The binder covered a stretch of β-sheet on the colicin M immunity protein, where methionine, tyrosine and alanine side chains offered nonpolar footing amid a largely acidic rim.

Target: MLLFFSGSEDKGPACYQVSDEQARTFVKNDYLQRMKRWDNDVQLLGTEIPKITWEKIERSLTDVEDEKTLLVPFKAEGPEGKRMYYGMYHCEEGYVEYAND

Starting minibinder, 76 residues: SIIDVIERLAREQGLPVDYLLRRAKNILRRMGIDVSDVEFLDEEPEPGALVIHNRADGKVWRLYIYRDEARLDRIS

Predicted complex (target, then binder):
């Protein structure tokens, strides 16, 4: 077996092709993995597996045209507190960056 | 300046300046922060971090940009 695909790009879907449910699932899975390494966040929430409550995903034609990201807002709640996060989902590149408000 | 700090971080990490600058601008923009309203309060209190003030609404943030991570934390 000597032949392999030599893909030049390994892109995910464009953001307009990603449903709210798909974006939230991606962000949740990524967040729970990263959360385990964020000691301060774990201490403030009191858990590594907080309850996630989704906020509305706002979609703008200007954002879609110039940016390859969806802003996925959510609240994380644990026994010690709540925190508001914004998962900046890079749809084609397949990763998330976070803002905590 | 934030640009000067990002340029230094890029050289220290061996990453393109345009890459780190784009990540910083994108996260600020997506959070509704106009870079023209941003002023620097503390330069790199830890590696890859900046403390910035948004003059438009008075909010203070920690912007962290380091290698393969970017994060923006509200301070006040």
């Amino acid at each position: 077996m000597l032949l392999f695909f030599s893909g030049s790009e390994d892109k995910g879907p464009a953001c307009y092709q990603v449903s709210d449910e798909q974006a939230r699932t991606f962000v949740k899975n990524d967040y729970l993995q990263r959360m385990k390494r964020w000691d301060n966040d774990v201490q403030l929430l009191g858990t590594e597996i907080p309850k996630i409550t989704w906020e509305k995903i706002e979609r703008s034609l200007t954002d879609v045209e110039d940016e390859k990201t969806l802003l996925v807002p959510f609240k994380a709640e644990g026994p010690e507190g709540k925190r508001m996060y914004y998962g900046m989902y890079h749809c084609e590149e397949g990763y998330v960056e976070y803002a905590n408000d | 300046s934030i640009i000067d700090v990002i340029e230094r971080l890029a050289r220290e990490q061996g990453l393109p300046v345009d890459y780190l600058l784009r990540r910083a601008k994108n996260i600020l923009r997506r959070m509704g922060i106009d870079v023209s309203d941003v002023e620097f309060l503390d330069e790199e209190p830890e590696p890859g971090a900046l403390v910035i003030h948004n003059r438009a609404d008075g909010k203070v943030w920690r912007l962290y940009i380091y290698r393969d991570e970017a994060r923006l934390d509200r301070i006040s």

The binder's second helix lay across target Tyr86, Met88 and Ala99, while its fourth strand paired with the backbone of target Tyr98 and Asn100. All structures and effects on binding were a prediction model's judgments, not measurements.

## Round 1: L20K/V60R

Binder Leu20, in the second helix, and Val60, in the third strand, had no lasting contact with the target. The binder with L20K/V60R was predicted to be comparable to the starting design, which remained the working design. Neither new side chain engaged the target, probably explaining why the added positive charge mattered little.

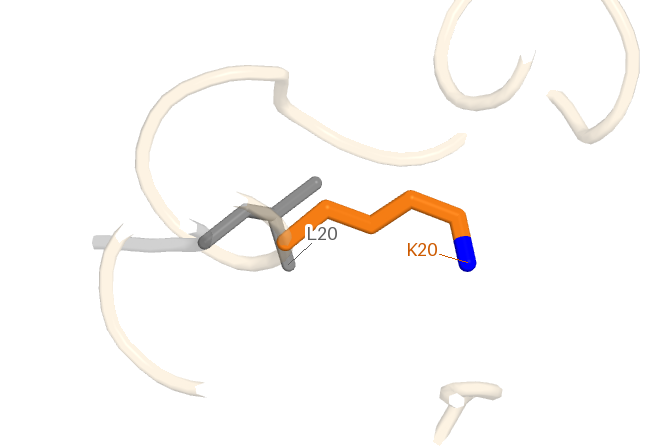
L20K is shown with the old side chain gray and the new one orange; target residues, blue elsewhere, are too distant to appear. Throughout, dashed lines are the polar contacts of just the one model drawn; the text goes by what most predictions agree on, which may be fewer bonds.

## Round 2: M31L/K59R

Binder Met31, in the second helix, rested against target Tyr86 and Ala99, while Lys59, in the binder's third strand, grazed target Asp101. According to the model, M31L/K59R likely diminished binding greatly. No reliable pose emerged. Branched leucine may have fitted less well than flexible methionine, but K59R could also have been responsible.

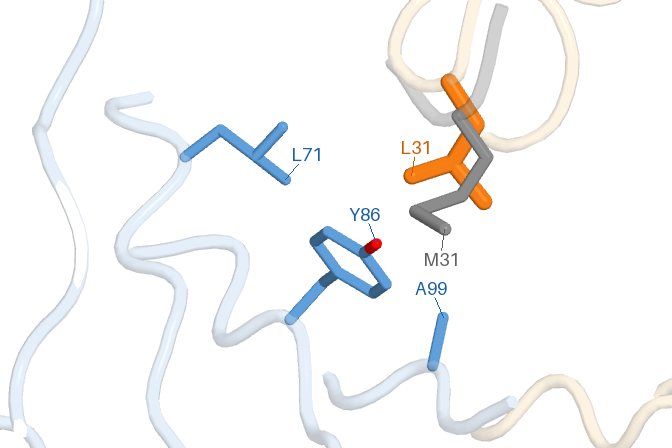
M31L is shown with target Leu71, Tyr86 and Ala99.

## Round 3: V5A/A70T

Binder Val5, in the first helix, lay outside the interface, and Ala70, in the fourth strand, touched target Glu97. V5A/A70T was expected to strengthen the complex and entered the working design.

Binder Thr70 added hydrogen bonds to target Glu97 and the Tyr98 backbone, although binder Glu69 lost its salt bridge to target Arg34. Threonine's β-branched side chain suits strands and may have steadied the pairing. Binder Ala5 made no contact, but an indirect contribution remained possible.

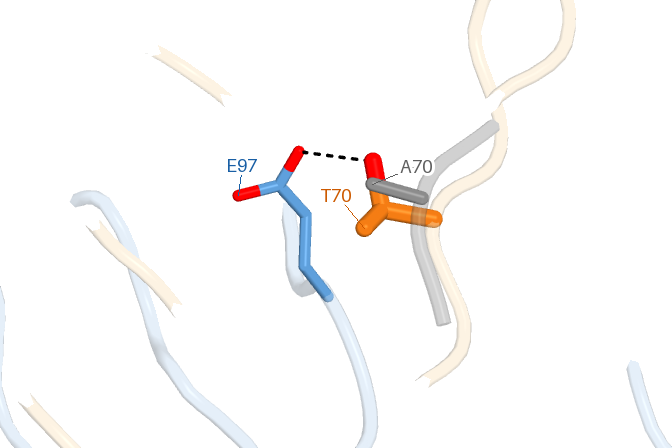
A70T is shown beside target Glu97.

## Round 4: I27E/R30K

In the binder's second helix, Ile27 brushed target Met88 and residues 97–99. Binder Arg30 formed a salt bridge with target Glu67, hydrogen-bonded to Thr69 and leaned on Leu71 and Met88. With I27E/R30K included, the binder was predicted to fall far below the working design.

The pose changed, and neither new residue held a contact. Glutamate may have been unwelcome near nonpolar and acidic groups, and lysine lacks arginine's broad hydrogen-bonding head.

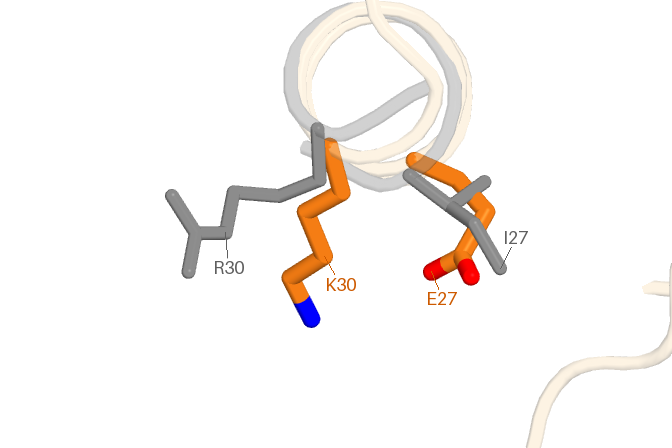
I27E/R30K is shown with the old binder laid onto the new pose and no target residue in range.

## Round 5: L72A/D73E

In the binder's fourth strand, Leu72 made backbone hydrogen bonds with target Tyr98 and Asn100 and sat against Ala99. Binder Asp73 skimmed target Asn100. For predicted binding, L72A/D73E was very harmful. The model could not place the binder confidently. Alanine retains the same backbone groups, so lost leucine bulk was a plausible cause, though D73E was not tested alone.

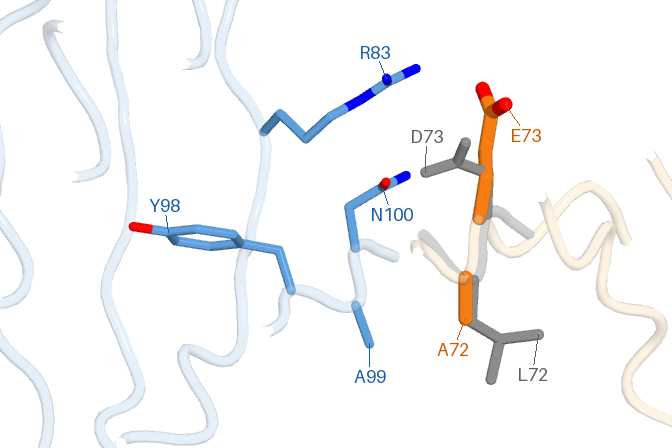
L72A/D73E is shown with target Arg83, Tyr98, Ala99 and Asn100.

## Round 6: I27Y/K59R

Binder Ile27 lightly touched the target patch around Met88, and binder Lys59 just reached target Asp101. The binder with I27Y/K59R was a much weaker predicted hit than the working design, with no dependable pose. Tyrosine may have crowded the interface, although K59R, shared with round 2, was again a suspect.

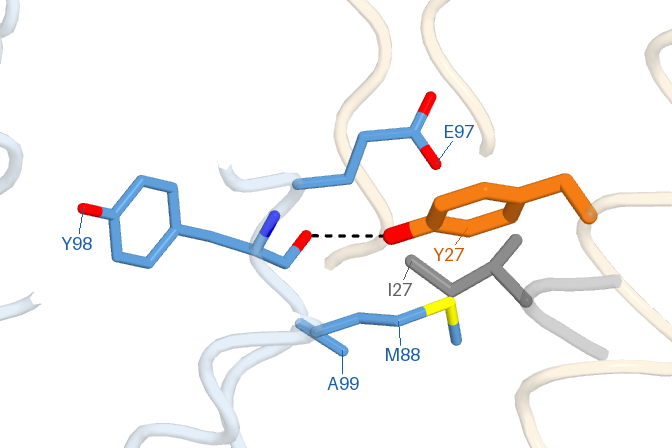
I27Y is shown with target Met88, Glu97, Tyr98 and Ala99.

## Round 7: T70L/D73H

Binder Thr70 hydrogen-bonded to target Glu97 and Tyr98, while binder Asp73 hardly met target Asn100. The model suggested that T70L/D73H diminished binding.

Binder His73 gained a hydrogen bond to target Asn100, but the binder's Leu70 lost threonine's bonds, and its Trp61 packing and Arg74 salt bridge with target Asp101 disappeared. Leucine, lacking a β-branch, may have supported the strand less well.

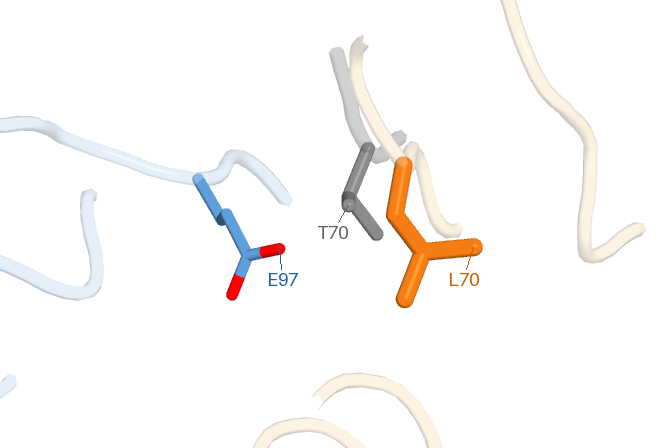
T70L is shown beside target Glu97.

## Round 8: Y19E/T70I

Binder Tyr19, in the second helix, had no stable target partner, and Thr70 still bonded to target Glu97 and Tyr98. Y19E/T70I was expected to strengthen the complex and was carried forward.

Binder Glu19 made no contact, and Ile70 only grazed threonine's partners. However, binder Arg22 gained a salt bridge to target Glu65, and binder Arg23 settled against target Tyr95 and Glu97. Since isoleucine is also β-branched, shape at position 70 may have mattered more than hydrogen bonding, though Y19E could have contributed.

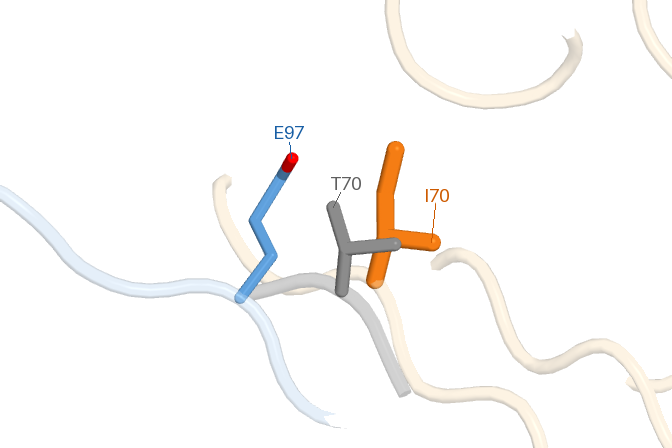
T70I is shown beside target Glu97.

## Round 9: I70T/R74L

Binder Ile70 brushed target Glu97 and Tyr98. Farther along the strand, Arg74 bonded to the backbone of target Asn100 and formed a salt bridge with Asp101. With I70T/R74L, the binder was predicted to track the working design closely, and the pair was not kept.

Binder Thr70 regained its hydrogen bonds, while Leu74 kept the backbone bond and packing without the salt bridge. That bridge was perhaps dispensable, or its loss was offset.

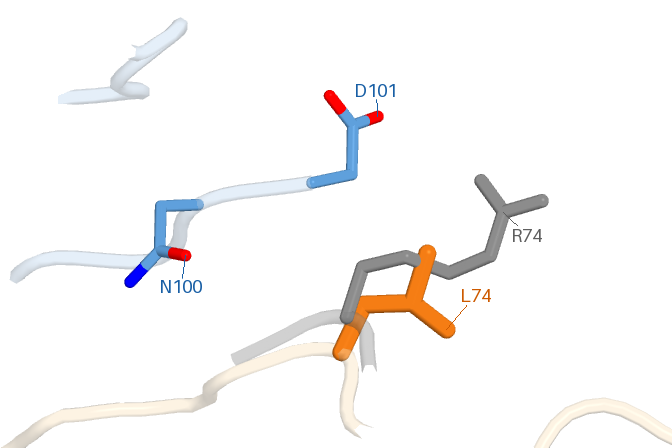
R74L is shown with target Asn100 and Asp101.

## Round 10: R23H/R71Y

Binder Arg23, in the second helix, hydrogen-bonded to target Tyr95 and paired with Glu97. Binder Arg71, in the fourth strand, lay against target Trp38 and paired with Asp41, near the like-charged Arg83. For modelled binding, R23H/R71Y was very harmful.

The pose shifted. Binder His23 hydrogen-bonded to both former partners, and Tyr71 contacted target Arg34, Trp38 and Tyr98. These contacts apparently could not replace the salt bridges.

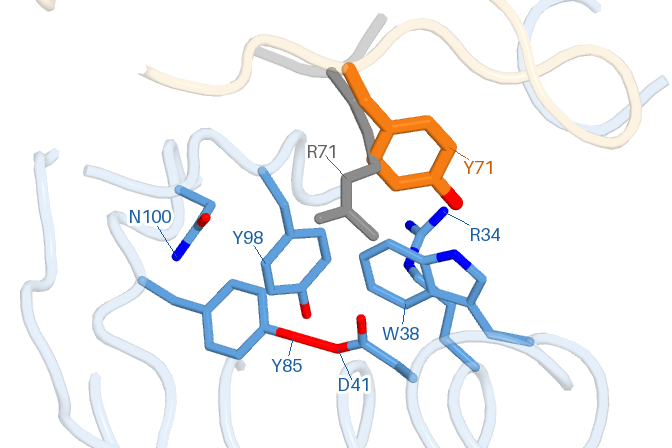
R71Y is shown with target Arg34, Trp38, Asp41, Tyr85, Tyr98 and Asn100.

## Round 11: I27L/F40V

Binder Ile27 now rested on target Met88, Glu97 and Tyr98, while binder Phe40, in the first strand, was outside the interface. The binder with I27L/F40V was a stronger predicted hit and became the working design.

Binder Leu27 touched only target Met88, and binder Val40 had no partner, so the contacts did not explain the gain. Leucine's preference for helices may have helped.

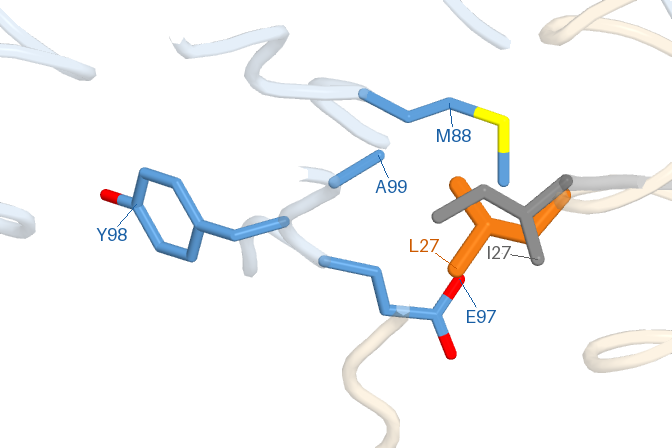
I27L is shown with target Met88, Glu97, Tyr98 and Ala99.

## Round 12: L72F/R74A

Binder Leu72 and Arg74 held the strand pairing and contacted target Ala99 and Asp101, respectively. By the model's account, L72F/R74A likely reduced binding sharply.

The backbone bonds survived, but the binder lost its salt bridge and Trp61 contact with target Asp101, and binder Asn26 left target Met88. Because round 9 tolerated losing Arg74, phenylalanine's bulk seemed the likelier cause.

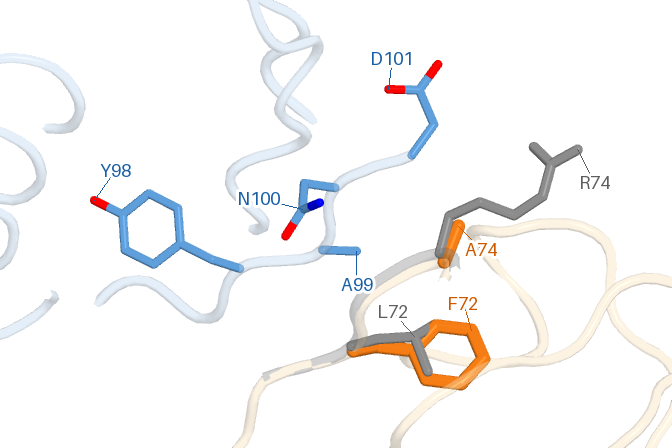
L72F/R74A is shown with target Tyr98, Ala99, Asn100 and Asp101.

## Round 13: L27H/L72E

Binder Leu27 and Leu72 covered target Met88 and Ala99, respectively. L27H/L72E was expected to weaken the complex greatly. Both replacements kept those contacts, but binder Arg23 and Asn26 lost packing. Burying polar groups against nonpolar ones probably cost hydration without repaying it.

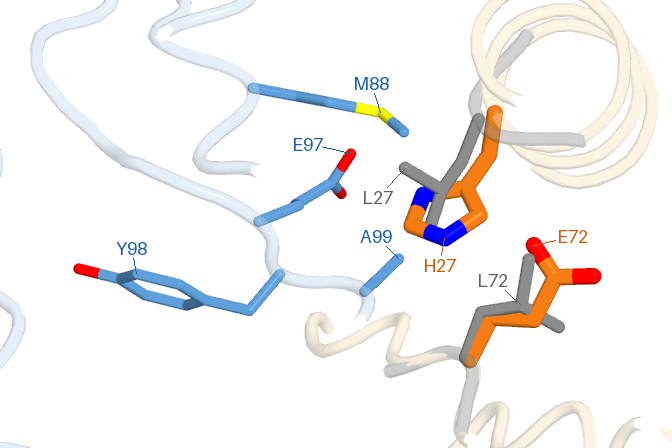
L27H/L72E is shown with target Met88, Glu97, Tyr98 and Ala99.

## Round 14: R23K/R29M

Binder Arg23 engaged target Tyr95 and Glu97, and Arg29, on the same binder helix, formed salt bridges with target Asp63 and Asp66. With R23K/R29M, the binder was predicted to underperform the working design.

Binder Lys23 scarcely reached its partners, and Met29 held none. Charge alone may have been insufficient at position 23, while methionine could not pair with the acids.

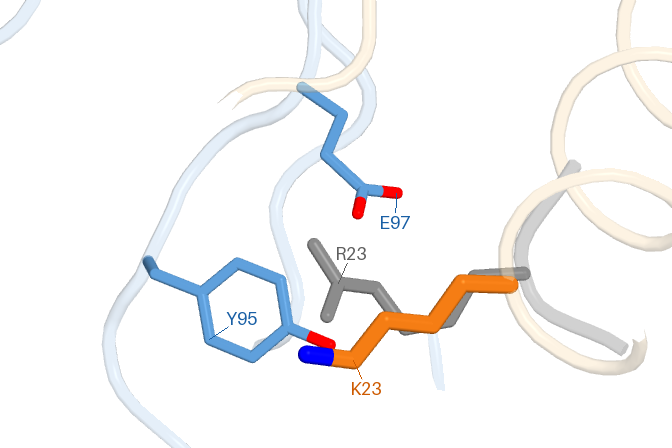
R23K is shown with target Tyr95 and Glu97.

## Round 15: I70S/L72Q

Binder Ile70 and Leu72 lay against target Glu97 and Ala99, respectively. For computed binding, I70S/L72Q was very harmful.

In a shifted pose, binder Ser70 had no partner, and Gln72 lost the backbone pairing and met target Arg37. Two polar replacements probably removed the strand's nonpolar anchoring.

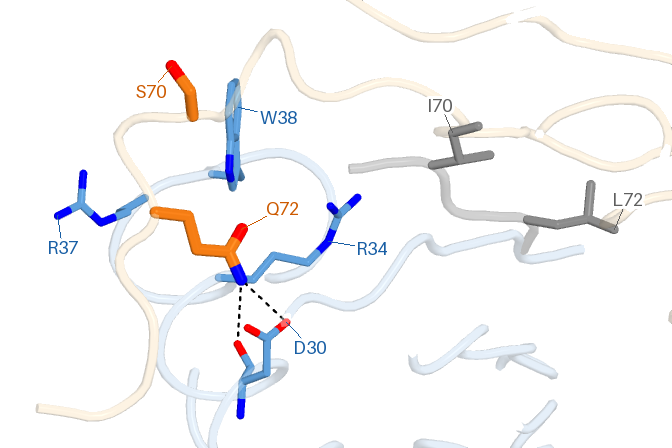
I70S/L72Q is shown with the old binder laid onto the new pose, near target Asp30, Arg34, Arg37 and Trp38.

## Round 16: N26P/R71M

Binder Asn26, in the second helix, touched target Met88, and binder Arg71 engaged target Trp38 and Asp41. N26P/R71M was expected to weaken the complex severely.

Binder Pro26 kept its contact, and Met71 spread over target Trp38, Tyr85, Tyr98 and Asn100 without the salt bridge. Either the missing charge or proline's disruption of helical hydrogen bonding could have been responsible.

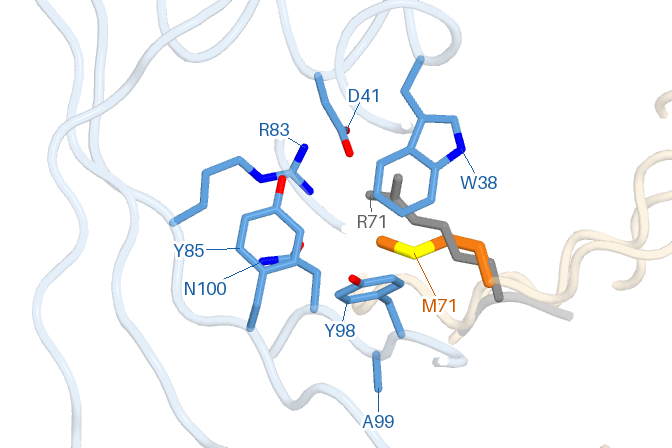
R71M is shown with nearby target residues, including Trp38, Asp41, Tyr85 and Tyr98.

## What the target wanted

The best design came from round 11. It carried V5A/Y19E/I27L/F40V/A70I and was predicted to bind far better than the start.

Final design: SIIDAIERLAREQGLPVDELLRRAKNLLRRMGIDVSDVEVLDEEPEPGALVIHNRADGKVWRLYIYRDEIRLDRIS

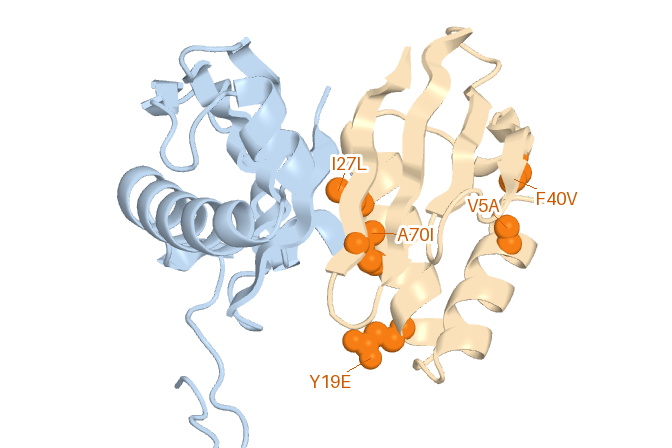
The final complex is shown with the target pale blue, the binder pale orange and side chains differing from the start as orange spheres.

Substitutions came in pairs, so preferences at single positions remained inferences. The predictions favored a binder strand paired with target Tyr98 and Asn100, carrying leucine at 72 and a β-branched residue at 70. On the binder's helix, they favored the moderately sized nonpolar Leu27 and Met31 over target Met88, Tyr86 and Ala99.

Around that center, they favored binder arginines at 23, 29, 30 and 71, facing target Glu97, Asp63, Asp66 and Asp41, respectively. Charge at binder position 74 seemed more negotiable. The predictions argued against smaller, aromatic or polar replacements for Leu72, polar or aromatic residues at 27, proline within the helix, and trading the favored arginines' salt bridges for extra packing.